The target is a NifU C-terminal domain-containing protein from the NIF system of iron-sulfur cluster assembly. The site combines its N-terminal loop, the helix that follows, and a second helix and loop further along the chain.

Target sequence: MIEFSDEDLQKPVHIAIEKIRPYLLKDGGNIEVLGIKSMKIYVTLEGACKTCSSSKITLKNVIERQLKMDIHPNLEVVCLENAKEFHKL

Starting binder, 71 residues: NKKRKKKKKRKKKRLEKLRIFLKEVLEEGMSLQPAHNMASIFIEEAKEEGFPEIVKKMKKLRKKIKKLMLN

All structures and outcomes here are computed predictions, and none has been tested experimentally.

At the start, binder helix 1 sets F21, V25 and E28 against the target's N-terminal loop, with R14 and L18 at the acidic target pair E7 and D8. Helix 2 covers target F4, P12, I15 and I71 using P34, M38, I41 and F42. Binder N37 hydrogen bonds to the backbone of target D70, and binder E48 pairs with target K11.

## Design 1: M38 and I41

With M38→W + I41→Y, the interface is predicted to be weaker than in the starting design. Binder M38 originally touches target F4, P12 and I71, and I41 rests against target K11, P12 and I15. Two bulky rings may crowd this surface, but the variant has no reliable pose to confirm that. Neither substitution is kept.

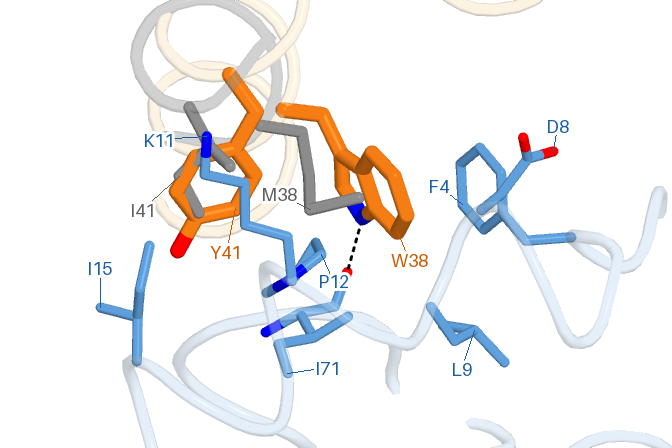
M38→W + I41→Y near target F4, P12, I15 and I71, with old side chains gray, new ones orange and target residues blue. Only one of the repeated predictions is pictured each time, with dashes for its possible hydrogen bonds; the text goes by what most predictions agree on, which may be fewer bonds.

## Design 2: R14 and I41

The R14→N + I41→K variant is predicted to bind less tightly than the starting design. Asparagine cannot reproduce binder R14's salt bridges to target E7 and D8, and lysine at 41 would put a positive charge beside target K11. Either could hurt, though the binding geometry is uncertain.

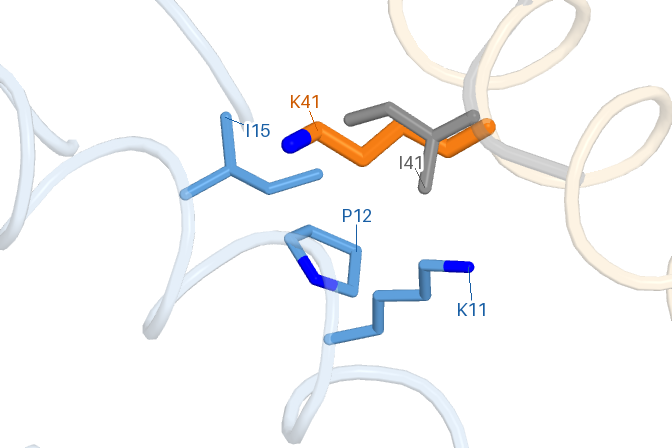
I41→K overlaid on the earlier pose, beside target K11, P12 and I15.

## Design 3: R14 and L22

With R14→H + L22→I, binding is expected to decrease relative to the starting design. Histidine is shorter than arginine and mostly neutral, so it is probably a poorer partner for target E7 and D8. Binder L22 has no consistent target contact, but a branched isoleucine could disturb its helix. No dependable pose emerges.

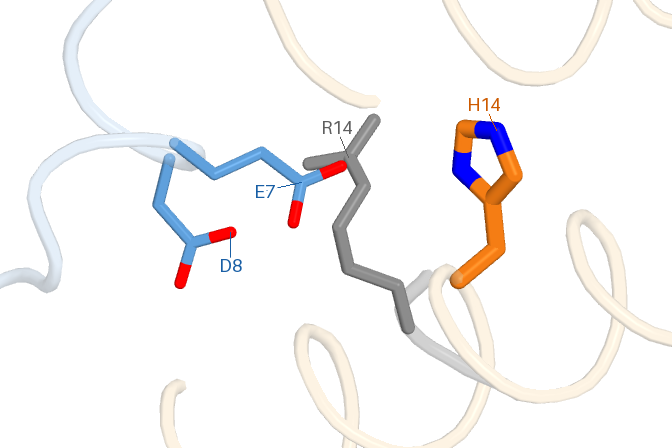
R14→H overlaid on the earlier pose, next to target E7 and D8.

## Design 4: F21 and M38

Computationally, the binder carrying F21→L + M38→W binds less favorably than the starting design, which remains the best so far. Leucine trims the side chain lying across target I2, E3 and F4, while tryptophan enlarges the one facing target F4, P12 and I71. The variant cannot be placed confidently. It shares W38 with design 1, which makes the tryptophan a suspect without isolating it.

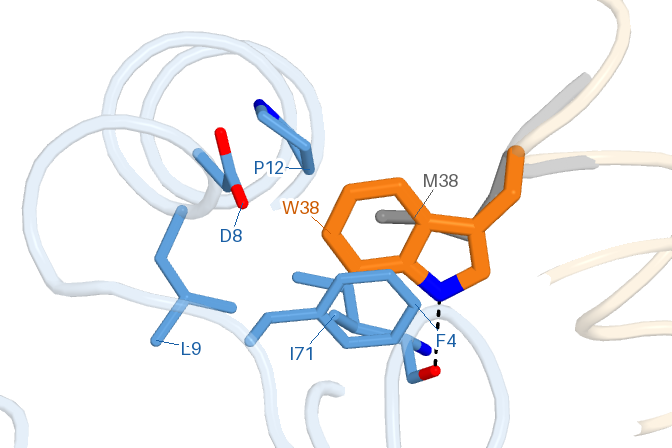
M38→W among target F4, D8, L9, P12 and I71.

## Design 5: F21 and F42

The F21→L + F42→A change greatly increases predicted affinity, and both substitutions carry forward. Binder L21 keeps target I2 and F4 but lets go of E3, and A42 gives up the old ring's contact with target F4. Elsewhere, binder P34 gains target D70 and binder M38 loses target I71.

The contacts alone don't explain so large a gain. Perhaps removing two rings around target F4 lets the helices settle better. L21 also appears in design 4, so the accompanying substitution evidently matters.

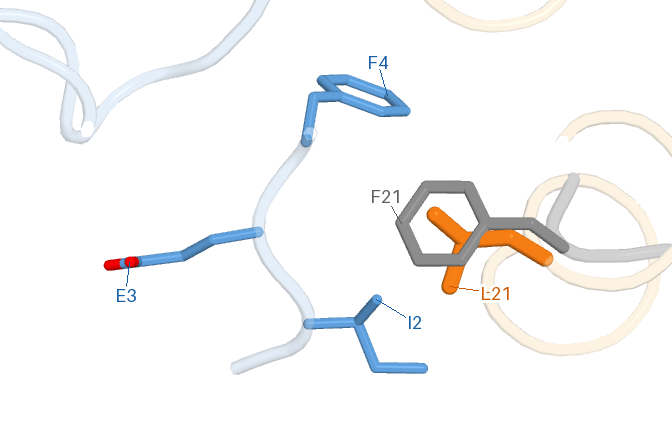
F21→L beside target I2, E3 and F4.

## Design 6: L21 and E45

Under L21→V + E45→K, the modelled interface becomes much weaker than in design 5, with no trustworthy pose. Valine may be too short to reach target I2 and F4 as leucine does. Binder E45 only grazes target K11, but reversing its charge could introduce repulsion. Both substitutions are dropped.

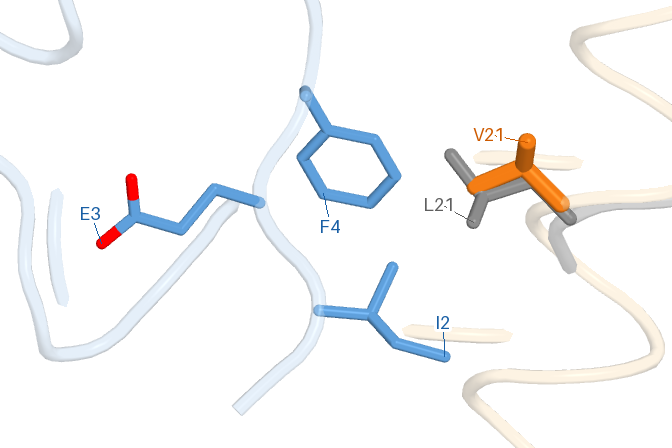
L21→V superimposed on the earlier pose, with target I2, E3 and F4.

## Design 7: P34 and E48

The P34→Q + E48→Q variant is predicted to bind far less tightly than the best design so far. Binder P34 sits against target D70 and I71, and E48 forms a salt bridge with target K11. Trading a compact ring and a charge for two flexible, neutral amides may loosen helix 2 at both ends, although the new contacts are unresolved.

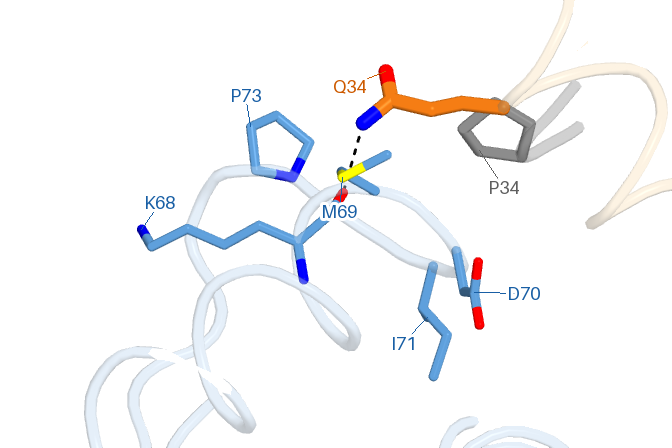
P34→Q near target K68, M69, D70, I71 and P73.

## Design 8: R14 and E45

With R14→Y + E45→Q, binding is expected to fall sharply relative to design 5. Tyrosine has no charge to continue binder R14's salt bridges with target E7 and D8, and glutamine neutralizes a side chain near target K11. Lost charge pairing is a plausible cause, but the complex is too uncertain to inspect.

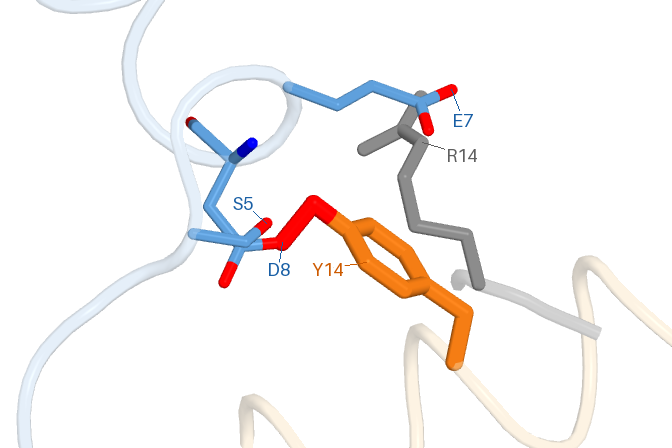
R14→Y beside target S5, E7 and D8.

## Design 9: E24 and V25

Computationally, E24→Q + V25→M binds more favorably than design 5 and becomes the best design so far. Binder V25 touches only target I2, whereas M25 reaches F4 too, and binder M30 switches from target F4 to I2. Position 24 just brushes target I2 either way. The longer, flexible methionine may cover this hydrophobic loop better, though its effect is not tested alone.

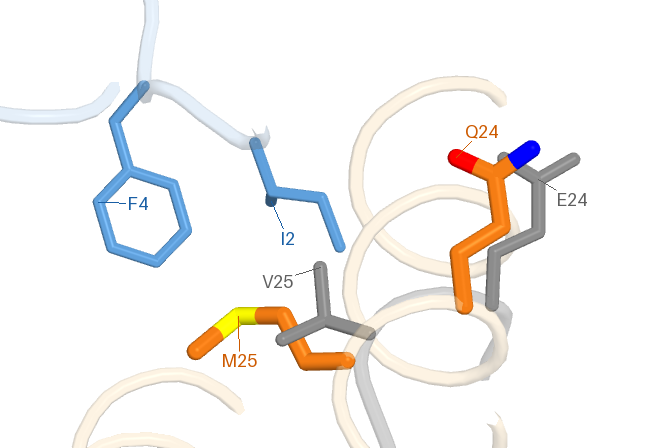
E24→Q + V25→M with target I2 and F4.

## Design 10: L18 and E48

The L18→P + E48→S change greatly decreases predicted affinity relative to design 9 and leaves no credible pose. Binder L18 lies against target F4 and D8. Proline lacks the backbone NH needed for helical hydrogen bonding, so it probably distorts helix 1. Serine also cannot replace E48's salt bridge to target K11.

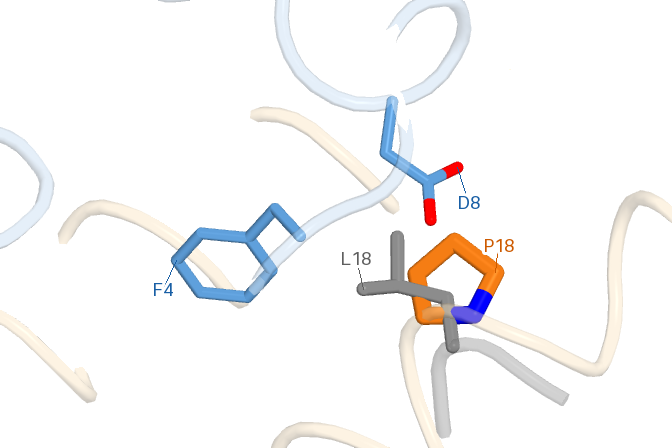
L18→P placed on the earlier pose, near target F4 and D8.

## Design 11: binder K11 and Q24

Under K11→L + Q24→E, the interface is predicted to become stronger than in design 9, and both substitutions are kept. The binder's own K11 skims target E7, while L11 makes no lasting contact. The restored E24 now lies against target M1 and I2 and hydrogen bonds to the I2 backbone.

The pose also shifts. Binder R10 gains contact with target E7 and a salt bridge to D8, and binder K17 reaches target I2. In exchange, binder R14 loses target E7 and binder L18 loses target D8. Since E24 hardly touched the target before design 9, its new role probably depends on this rearrangement.

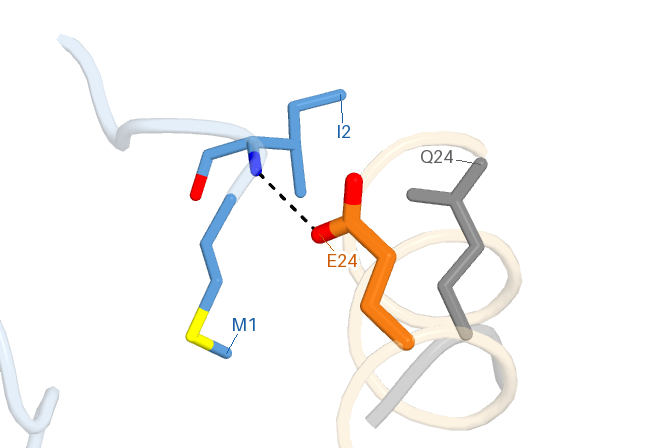
Q24→E beside target M1 and I2, with the old binder superimposed on the new pose.

## Design 12: E45 and K66

The E45→M + K66→L variant is predicted to bind less tightly than design 11. Binder M45 still touches target K11 but offers no opposite charge, and position 66, on helix 3, has no stable target contact either way. Binder K17 trades its hydrogen bond to the target E3 backbone for a salt bridge with D8, and binder L21 loses target H72. Those losses may outweigh the new pairing.

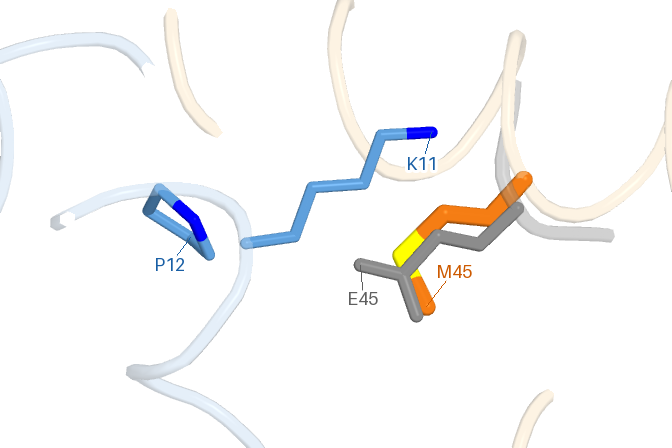
E45→M next to target K11 and P12.

## Design 13: R14 and N37

With R14→H + N37→K, binding is expected to drop steeply relative to the best design so far. Two polar contacts are at stake: binder R14's salt bridge to target D8, and N37's hydrogen bond to the target D70 backbone. Histidine probably lacks the charge for one and lysine the geometry for the other, though the variant's placement is unreliable.

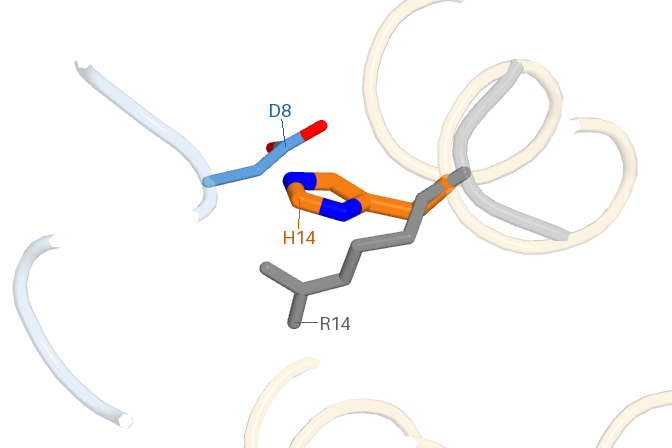
R14→H overlaid on the earlier pose, beside target D8.

## Design 14: E24 and E45

Computationally, the binder carrying E24→Y + E45→L binds far less favorably than design 11 and finds no convincing pose. A bulky tyrosine is unlikely to reproduce glutamate's hydrogen bond to the target I2 backbone, and leucine removes a negative charge beside target K11.

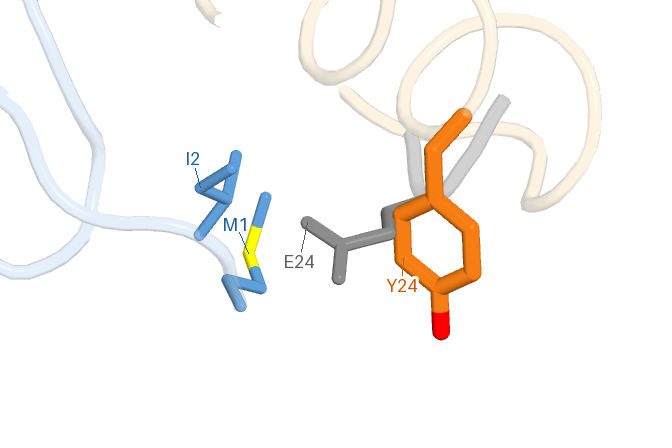
E24→Y mapped onto the earlier pose, with target M1 and I2.

## Design 15: N37 and M38

The N37→Y + M38→F change greatly lowers predicted affinity compared with design 11. Binder Y37 touches target D70 and I71, but the backbone hydrogen bond moves from target D70 to P12. Binder F38 keeps methionine's partners and adds target L9. The pose shifts, costing binder R14 its salt bridge to target D8 and binder L21 its contact with target H72. The rings seem to gain local contacts at the expense of helix 1.

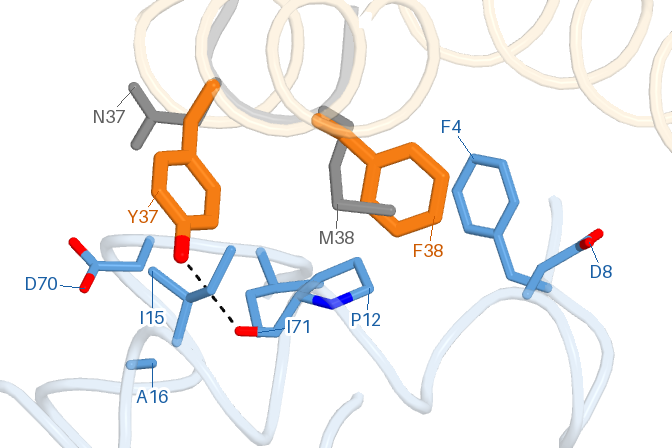
N37→Y + M38→F among target F4, P12, I15, D70 and I71.

## Design 16: R10 and M38

Under R10→Y + M38→F, the modelled interface becomes much weaker than in design 11. Binder Y10 still touches target E7 and hydrogen bonds to D8, but arginine's salt bridges to both are gone. Binder F38 exchanges target I71 for D8. Binder K17 swaps the target E3 backbone for a salt bridge with D8, while binder L18 and L21 lose target F4 and H72, respectively. Lost charge and added bulk could both contribute.

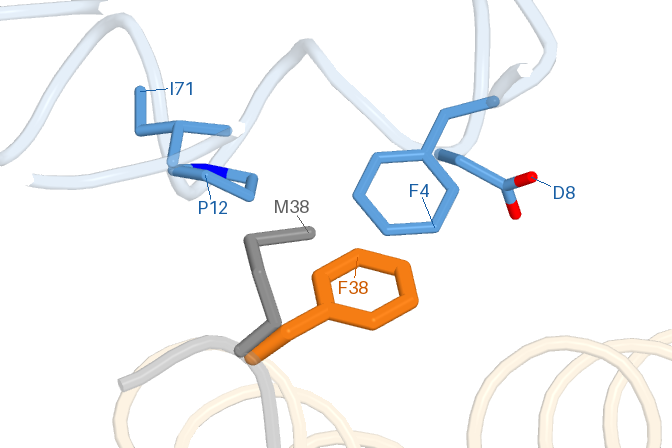
M38→F near target F4, D8, P12 and I71.

## What the predictions favor

Design 11 is the best overall and is predicted to bind far better than the start. It carries K11→L + F21→L + V25→M + F42→A, with position 24 back at glutamate.

Final sequence: NKKRKKKKKRLKKRLEKLRILLKEMLEEGMSLQPAHNMASIAIEEAKEEGFPEIVKKMKKLRKKIKKLMLN

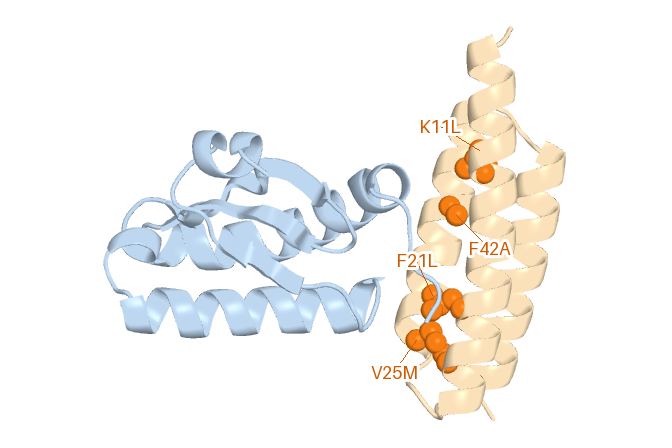
The final complex, with the target pale blue, the binder pale orange and side chains that differ from the start as orange spheres.

Substitutions come in pairs throughout, so preferences at single positions are inferences. At the hydrophobic center, the predictions favor medium-sized aliphatic side chains: binder L18 and L21 on the target's N-terminal loop, and M38 and I41 over target F4, P12, I15 and I71. A small alanine at binder 42 and methionine at 25 accompany gains, though neither is a steady contact in the final complex.

Around that center, they favor arginines at binder 10 and 14 facing target E7 and D8, and glutamates at binder 45 and 48 facing target K11. Binder K17, E24 and N37 hydrogen bond to the target backbone at E3, I2 and D70, respectively, and the binder's compact P34 rests on target I71.

The predictions disfavor variants with aromatic rings at binder 24, 37, 38 or 41, proline within helix 1, or loss of those complementary charges. Extra contacts from a larger side chain are a poor guide if the rest of the interface has to give way.